The surface this nanobody covers is a patchwork: two helical stretches with exposed hydrophobic side chains, a short strand carrying aromatic rings, and loops with acidic residues. It belongs to a DUF3461 family protein from Oceanisphaera, and our sequence may be just one domain of it.

Here is the target: MSDFPTLIAMGIENTRAIARFKVCHTSTEDQLKIYFHPAQDGCQPASLKFGFSHQDDKTVLGQALSELHLLLGEEPSTTDAKLAIAENLTNLEQVMHAKMEEIRQRLASL

And here is the starting nanobody: QVQLQESGGGLVQAGGSLRLSCAASGSSIRGKLMGWYRQAPGKQREFVAISFSSDRNYAGSVKGRFTISRDNAKNTVYLQMNSLEPEDTAVYYCNVLEGRVLYWGQGTQVTVSA

Backbone model:
């Protein structure tokens, strides 16, 4: 199991090359920008940008930010904290909904 | 537990085209981060393309020549490879991120002759 599966899935083959990151918020999406240390041969891109529409599930963005903070040891911004909390809230809501449906089915079978 | 099976690899002359397929089973690919990677002998694995929501990202070496697409009804992701060059010779792997786990296919060989 990889330590940073989300970053790898996003096309970042060498996580040690990551120098810093930031999140930019626009009217239509959140943008995660990841910046790399310069490669010696200069063939690697200096940065990658990923867009997350406000209509999209933010689970992947939250997972990526968690991995980046762990990798770099940086304090989360207020915005990063809000995204992480929103992911946790969504997960909790899903668990609660499933449990409520289970209880309703048990009641109906009496 | 997602299982991925690549197909469509083979031998092609430079300038030719191939379309790779990655069929998923065990879970739907809808809304999930999927991608293609490749590994030539003696080299480290290299990012090729990813598909997520409306976003498509490509490695610089393949941009304009390769296109990733998906068909959610067939639970399959595709890589259309045009204008192939000998440097594109590699084993091509697809992957999918399911939760916090990255699942890989077994790979399909692509060989581009001069």
């Amino acid at each position: 199991m990889s330590d940073f599966p989300t970053l790898i899935a996003m096309g970042i083959e060498n996580t040690r090359a990551i120098a810093r990151f930031k999140v930019c918020h626009t009217s239509t999406e959140d943008q995660l920008k990841i910046y790399f240390h310069p490669a010696q041969d200069g063939c690697q891109p200096a940065s990658l940008k990923f867009g997350f529409s406000h209509q999209d599930d933010k689970t992947v963005l939250g997972q990526a930010l968690s991995e980046l903070h762990l990798l770099l040891g940086e304090e989360p911004s207020t915005t990063d904290a809000k995204l992480a909390i929103a992911e946790n809230l969504t997960n909790l809501e899903q668990v609660m909904h499933a449990k409520m449906e289970e209880i309703r089915q048990r009641l109906a079978s009496l | 537990q997602v299982q991925l099976q690549e197909s469509g690899g083979g031998l092609v002359q430079a300038g030719g085209s191939l379309r790779l397929s990655c069929a998923a089973s065990g879970s739907s690919i809808r809304g999930k981060l999927m991608g293609w990677y490749r590994q030539a002998p003696g080299k480290q694995r290299e990012f090729v393309a990813i598909s997520f929501s409306s976003d498509r990202n490509y490695a610089g070496s393949v941009k304009g020549r390769f296109t990733i697409s998906r068909d959610n009804a067939k639970n399959t992701v595709y890589l259309q490879m045009n204008s192939l060059e000998p440097e594109d010779t590699a084993v091509y792997y697809c992957n999918v991120l399911e939760g916090r786990v990255l699942y890989w296919g077994q790979g399909t060989q692509v060989t581009v002759s001069a």

Every structure and outcome we discuss is computed from a model of the interface, and none is measured. Numbering runs sequentially along each chain, without an antibody scheme. Mutations are always in the binder, and each design is compared with the best so far, which I call the parent sequence.

We begin in CDR2 with p.Ser53Glu and p.Asp55Phe. The serine hydrogen-bonds to target Asp56, and the aspartate to the backbone of target Gly51. Given these mutations, the design is expected to fall short of the parent sequence. It has no reliable pose. Glutamate may be repelled by the target's aspartate, but we cannot separate the two changes.

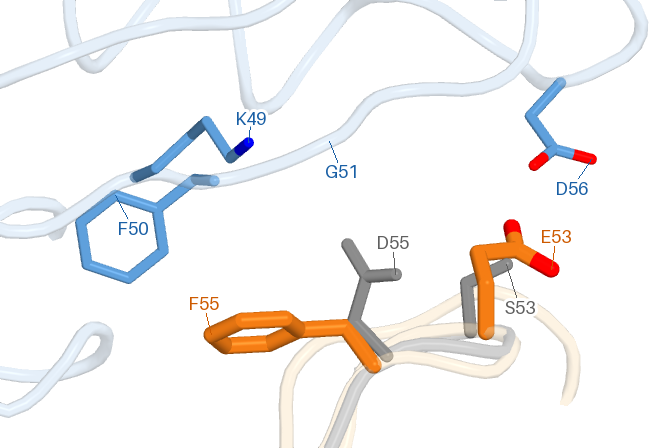
Here are p.Ser53Glu and p.Asp55Phe, with old side chains gray, new ones orange, and target Lys49, Phe50, Gly51 and Asp56 blue. In every panel, a dashed line is a polar contact in that particular model; the text counts only contacts that most of the models share.

Now take p.Phe52Tyr, at a binder ring that rests against the target's own Phe52 and Val60. This design is predicted to be about as effective a binder as the parent sequence, which we keep. Tyrosine preserves those contacts and adds a hydrogen bond to the backbone of target Asp57, perhaps just repaying the cost of taking its hydroxyl out of water.

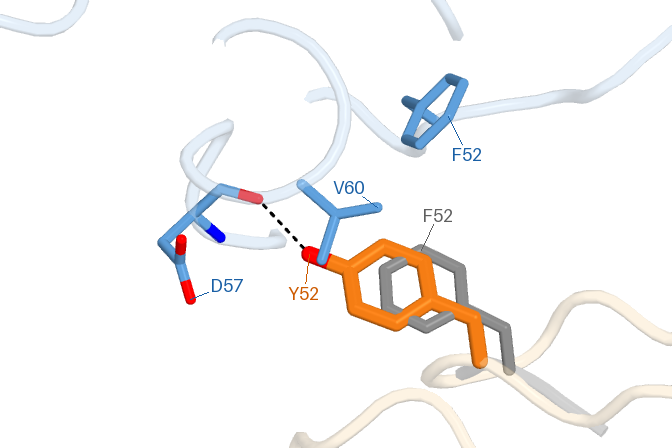
We see p.Phe52Tyr beside target Phe52, Asp57 and Val60.

Suppose we pair p.Phe52Tyr with p.Asp55Leu, replacing the aspartate that bonds to target Gly51. If we apply both, predicted binding goes up, and this becomes the parent sequence. The tyrosine behaves as before and Leu55 settles against target Phe50, though binder Tyr37 loses its bond to target Gly11. Since tyrosine alone ties, the gain probably comes from leucine covering an aromatic surface.

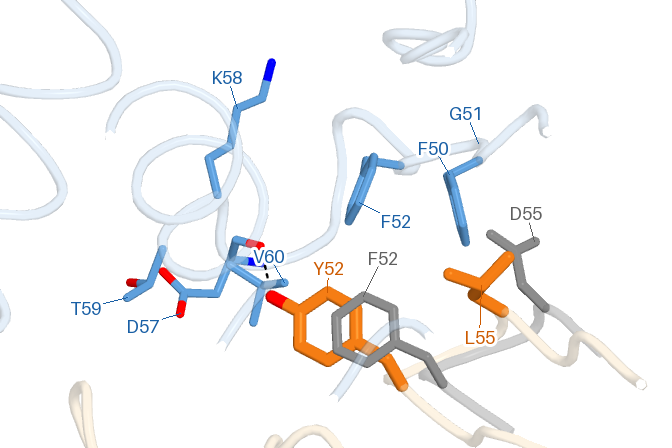
Target Phe50, Gly51, Phe52, Asp57 and Val60 accompany p.Phe52Tyr and p.Asp55Leu.

In CDR3, p.Leu97Val shortens a side chain lying against target Pro5, Thr6 and Ala9. In modelled binding, the advantage goes to the parent sequence, by a wide margin. Valine only grazes that helix, binder Gly99 loses its backbone bond to target Gln63, and binder Leu102 leaves target Ala9. Leucine's reach seems to help seat the whole loop.

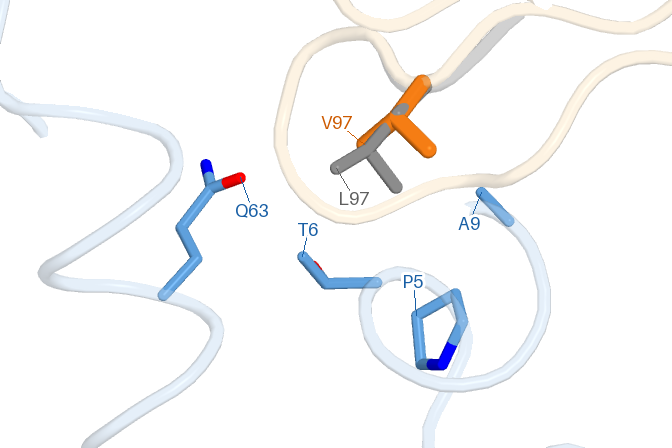
This is p.Leu97Val with target Pro5, Thr6, Ala9 and Gln63.

Back in CDR2, p.Ser54Ile replaces a serine that just brushes target Asp56. With this mutation, we expect the design to trail the parent sequence in binding. Isoleucine finds no steady partner, although binder Tyr37 gains bonds to the backbone of target Ala9 and Gly11. A greasy side chain may be poorly suited beside this acidic loop.

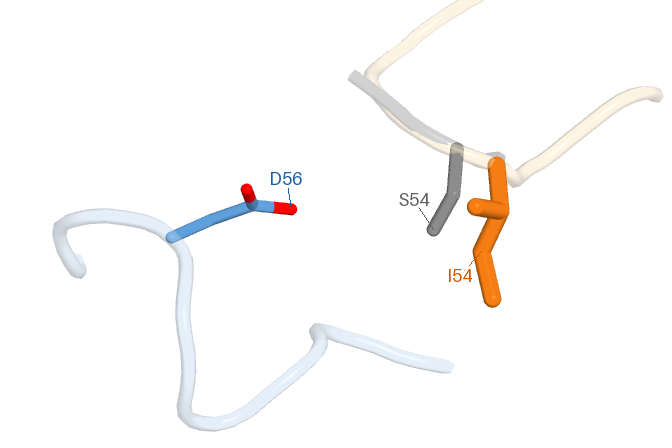
Here p.Ser54Ile appears with target Asp56.

Consider p.Arg100Asn with p.Leu102Val in CDR3. The arginine forms a salt bridge with target Glu87, and the leucine covers target Ile8 and Ala9. This design is a weaker predicted binder than the parent sequence. Asparagine merely skims target Pro5 and Gln63, valine shifts to target Pro5, and binder Tyr37 again gains backbone bonds. Either the lost charge pair or the reduced hydrophobic cover could be responsible.

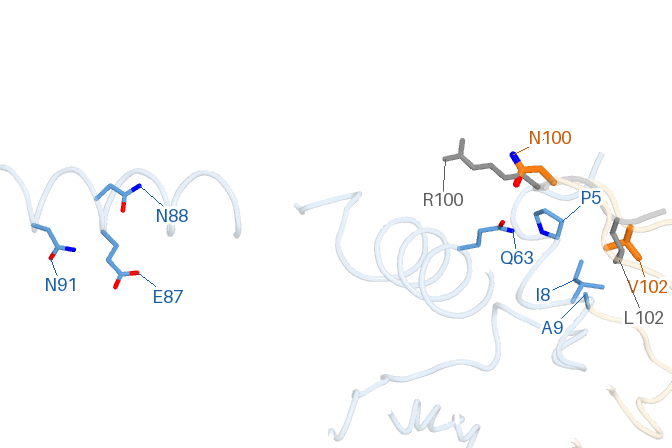
We see p.Arg100Asn and p.Leu102Val with target Pro5, Ile8, Ala9, Gln63 and Glu87.

Next come p.Ser53Asn and p.Asn57Gly in CDR2, where the serine bonds to target Asp56 and the asparagine leans on target Phe50. If we make both, computed binding stays about flat, and the parent sequence stands. Binder Asn53 touches the aspartate without a hydrogen bond, and Gly57 has no lasting contact. The lost interactions may be worth little, or the changes may offset each other.

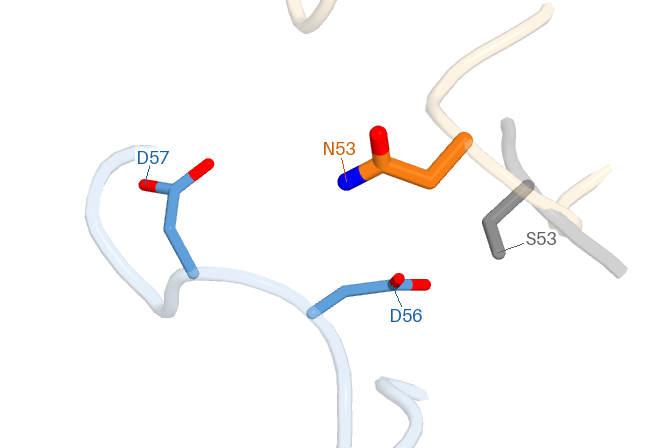
This is p.Ser53Asn near target Asp56 and Asp57.

With p.Ile50Leu, we move the branch point of a CDR2 side chain that touches target Met10 and Phe50. Against the parent sequence, the predicted advantage goes to the new design, and we carry it forward. Leucine keeps only the methionine contact, while binder Leu102 picks up target Pro5. The contacts do not clearly explain the gain, though leucine may fit with less strain.

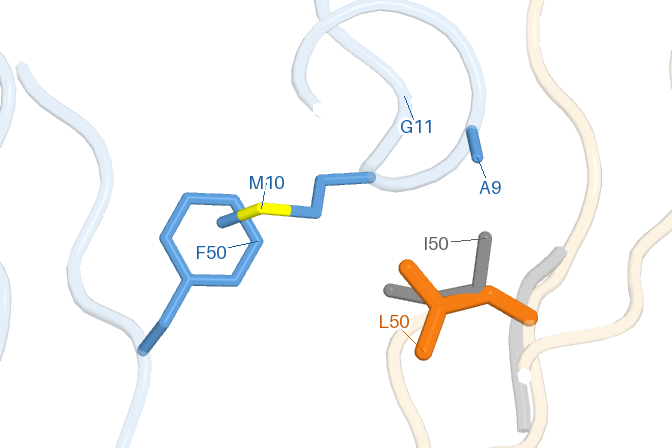
Target Ala9, Met10, Gly11 and Phe50 accompany p.Ile50Leu.

Now p.Ser54Arg puts a positive charge where the serine currently has no steady partner. Given this mutation, the design is expected to roughly equal the parent sequence, so we keep serine. Arginine makes only glancing contact with target Gln55, and presumably stays mostly in water.

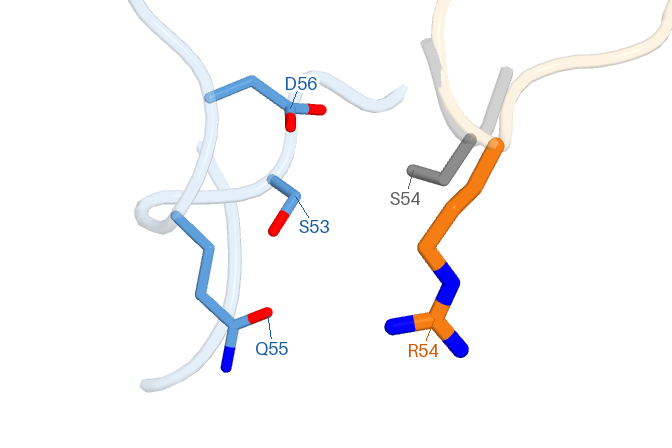
Here is p.Ser54Arg beside target Ser53, Gln55 and Asp56.

We then combine p.Ser54Arg with p.Leu50Ile, reverting the leucine that sits on target Met10. The result is modelled as a weaker binder than the parent sequence. Isoleucine still touches that methionine, and arginine now hydrogen-bonds to target Ser53 and Gln55 and forms a salt bridge with target Asp56. Since arginine alone ties, the reversion is the likelier cause. Notice that extra polar contacts need not mean a better design.

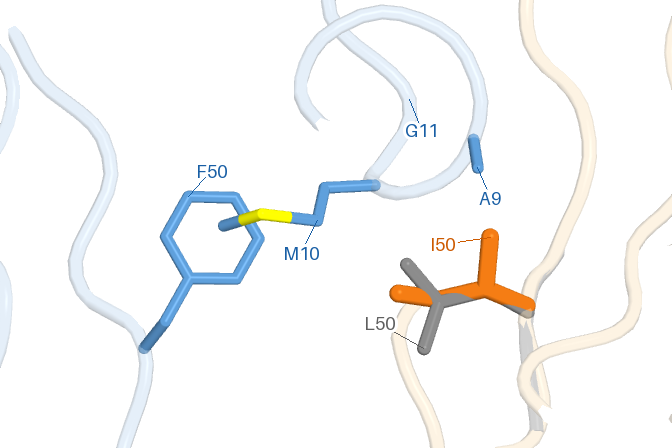
We see p.Leu50Ile with target Ala9, Met10, Gly11 and Phe50.

Take p.Leu33Phe in CDR1 together with p.Leu97Phe. The first leucine contacts target Ala9, Met10 and Val60, and the second target Pro5 and Thr6. If both become rings, predicted binding drops sharply. No dependable pose emerges, so crowding against the helices is only a plausible guess.

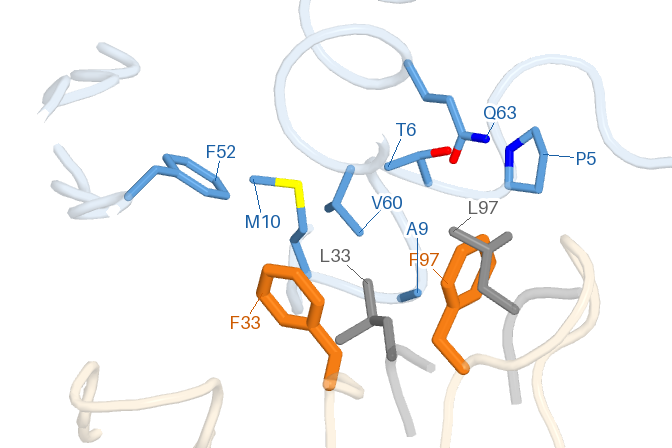
Here are p.Leu33Phe and p.Leu97Phe with target Pro5, Thr6, Ala9, Met10 and Val60.

The mutation p.Tyr52Asp removes the ring that meets target Phe52 and Val60 and bonds to the backbone of target Asp57. In computed binding, the parent sequence holds a large advantage. The model cannot place this design with confidence. Aspartate probably gives up hydrophobic cover while bringing negative charge toward an acidic loop.

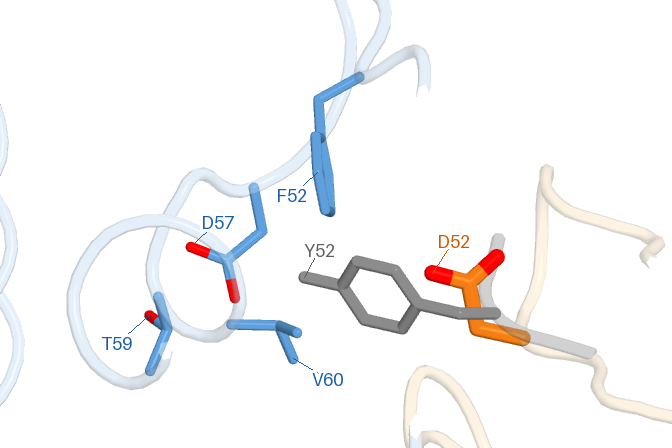
Laid onto the earlier pose, p.Tyr52Asp appears with target Phe52, Asp57, Thr59 and Val60.

With p.Ser53Gly, we remove the side chain that hydrogen-bonds to target Asp56. Given this mutation, the design is expected to surpass the parent sequence, and it takes over that role. Glycine hardly reaches the aspartate, but binder Tyr52 gains bonds to target Asp57 and the backbone of target Thr59. In the framework, Arg45 forms a salt bridge with target Glu13 as Phe47 lets go of it, and binder Leu102 leaves target Pro5. Glycine's flexibility may let its neighbors settle more favorably.

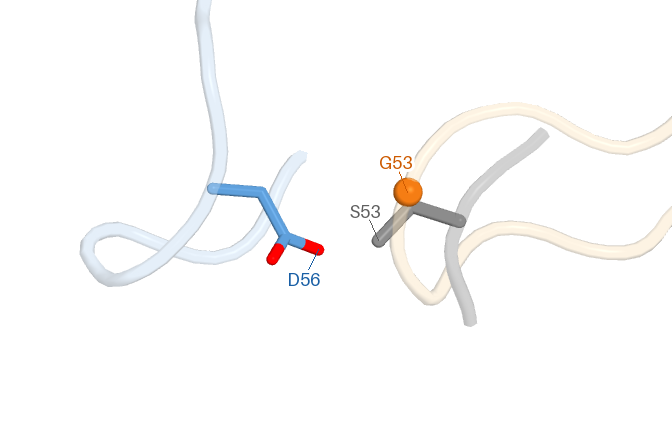
This is p.Ser53Gly next to target Asp56.

Now we try p.Leu97Phe by itself, at the leucine resting on target Pro5 and Thr6. This is a much weaker predicted binder than the parent sequence. The ring touches both residues and target Ala9, but binder Gly99 loses its bond to target Gln63, and binder Arg45 loses its salt bridge. The extra bulk seems to disturb how the binder sits.

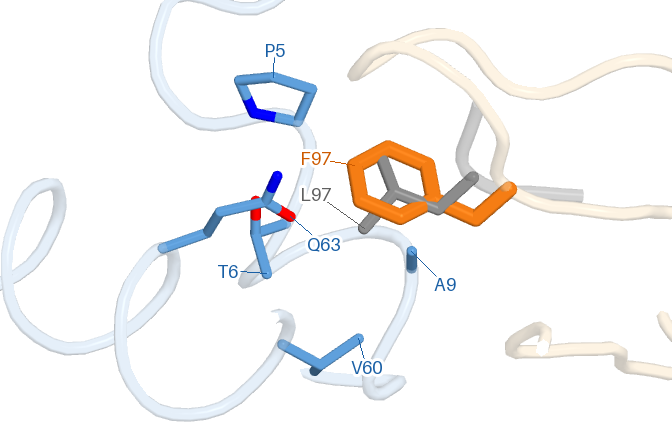
Target Pro5, Thr6, Ala9, Val60 and Gln63 accompany p.Leu97Phe.

Consider p.Leu33Val with p.Ser54Gly. The leucine lies against target Ala9 and Val60, and the serine now bonds to target Asp56 through both backbone and side chain. If we apply the pair, modelled binding falls steeply. Valine keeps the same partners, but glycine holds none. Binder Tyr52 loses bonds to the backbone of target Thr59 and Val60, and target Glu13 passes from binder Arg45 back to Phe47. A shorter side chain, a loosened CDR2, or both could be the cause.

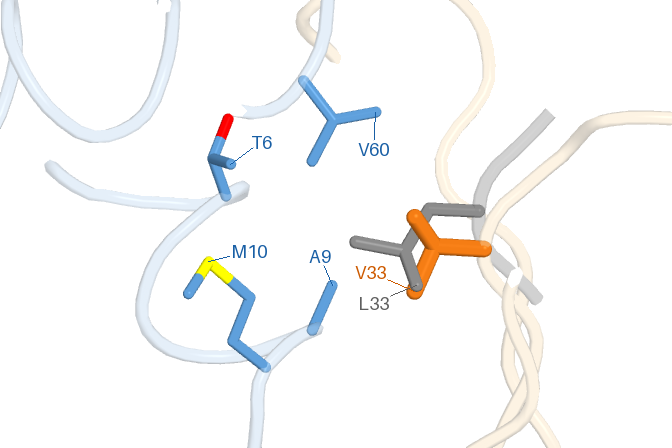
Here is p.Leu33Val with target Thr6, Ala9, Met10 and Val60.

Next, p.Ser54Ala and p.Leu55Ile change that same serine and the leucine spanning target Phe50 and Phe52. The predicted advantage lies with the parent sequence. Alanine makes no stable contact, and isoleucine reaches only target Phe50. Among other shifts, binder Tyr52 loses its bond to the backbone of target Asp57, and binder Arg45 its salt bridge. Both the missing hydroxyl and the altered branching may matter.

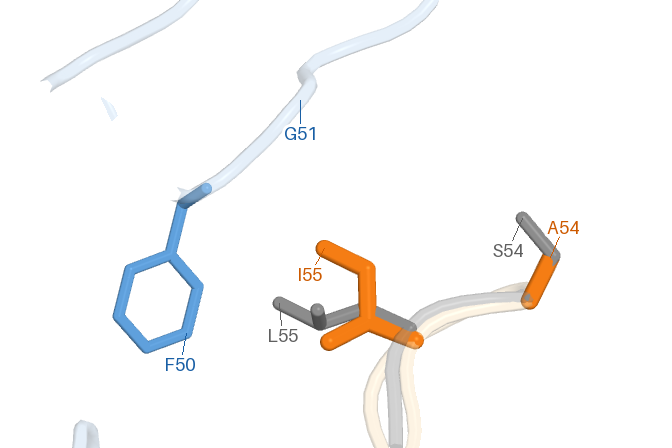
With the old binder laid onto the new pose, p.Ser54Ala and p.Leu55Ile appear by target Phe50 and Gly51.

The mutation p.Leu33Asp introduces a charge where leucine meets target Ala9 and Val60. With it, we expect binding to fall far short of the parent sequence. There is no trustworthy pose to inspect, but burying a carboxylate against nonpolar side chains is likely to be costly.

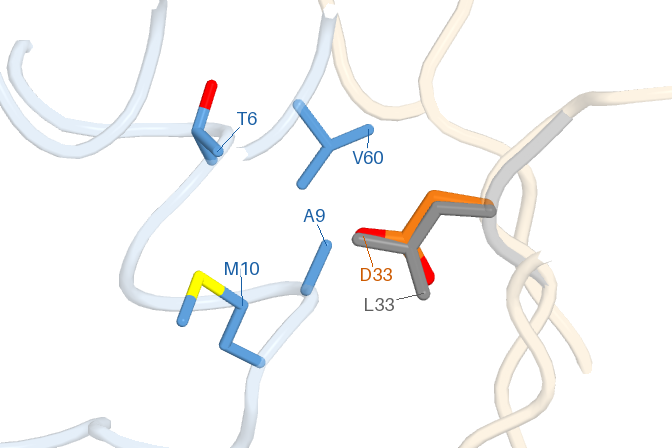
Laid onto the earlier pose, p.Leu33Asp appears with target Thr6, Ala9, Met10 and Val60.

In CDR3, p.Leu97Gln and p.Gly99Asn replace the leucine on target Pro5 and Thr6 and the glycine whose backbone bonds to target Gln63. This design is computed to be a far weaker binder than the parent sequence. Glutamine hydrogen-bonds to target Thr6 and Gln63, while asparagine finds no regular partner. The new bonds may not repay the lost hydrophobic contact, or the loop may need its glycine.

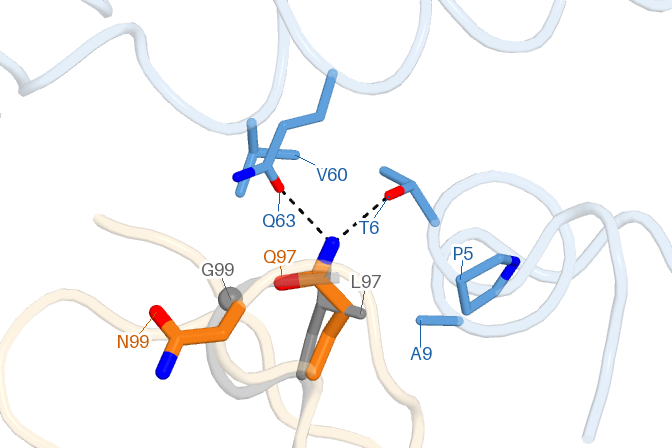
We see p.Leu97Gln and p.Gly99Asn with target Pro5, Thr6, Ala9 and Gln63.

Now take p.Tyr52Gln. The tyrosine sits against target Phe52 and Val60 and hydrogen-bonds to target Asp57, Thr59 and Val60. If we substitute glutamine, predicted binding goes down. It still touches target Val60 and bonds to the backbone of target Asp57, but loses the aromatic contact and the other bonds. That partial imitation may explain why the loss is milder than with aspartate earlier.

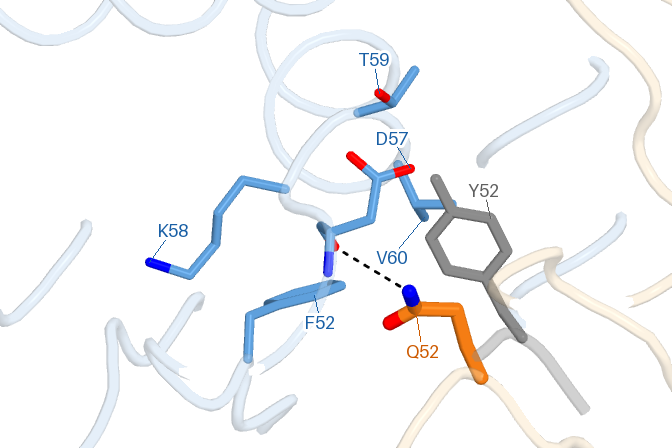
This is p.Tyr52Gln among target Phe52, Asp57, Thr59 and Val60.

So the best design carries p.Ile50Leu, p.Phe52Tyr, p.Ser53Gly and p.Asp55Leu, all in CDR2. It is predicted to bind far better than the starting nanobody, with a confidently modelled interface.

Here is its sequence: QVQLQESGGGLVQAGGSLRLSCAASGSSIRGKLMGWYRQAPGKQREFVALSYGSLRNYAGSVKGRFTISRDNAKNTVYLQMNSLEPEDTAVYYCNVLEGRVLYWGQGTQVTVSA

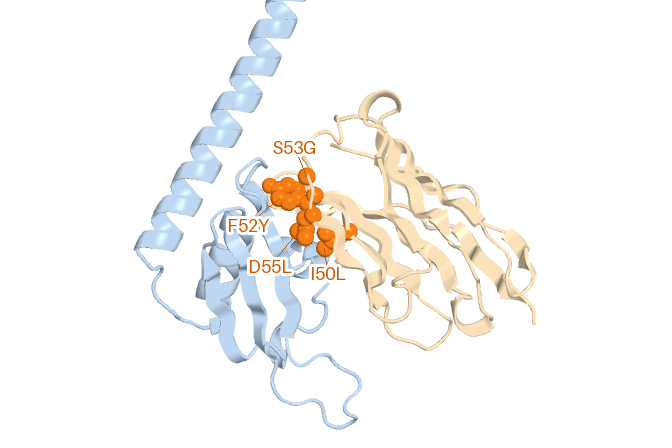
The whole complex shows the target in pale blue, the binder in pale orange, and the side chains that differ from the start as orange spheres.

What does this target want? Against its helices, the predictions favor leucines: binder position 33 on target Ala9 and Val60, 50 on target Met10, and 97 on target Pro5 and Thr6. Over the strand's aromatic rings, they favor leucine at binder position 55 and a ring at 52, where tyrosine can also bond to the target's backbone. Beside the acidic loop, they favor glycine at binder position 53, with Ser54 bonding to target Asp56.

The favored design also keeps binder Gly99 at target Gln63, Arg100 paired with target Glu87, and Leu102 over target Ile8 and Ala9, although none of these is tested alone. Framework residues Tyr37, Arg45 and Phe47 add contacts but are never varied.

The predictions disfavor a smaller or bulkier residue at binder position 97, negative charge at 33 or 52, loss of the ring at 52, and isoleucine at 50 or 54. On this surface, they reward a well-fitted hydrophobic side chain more reliably than an added hydrogen bond.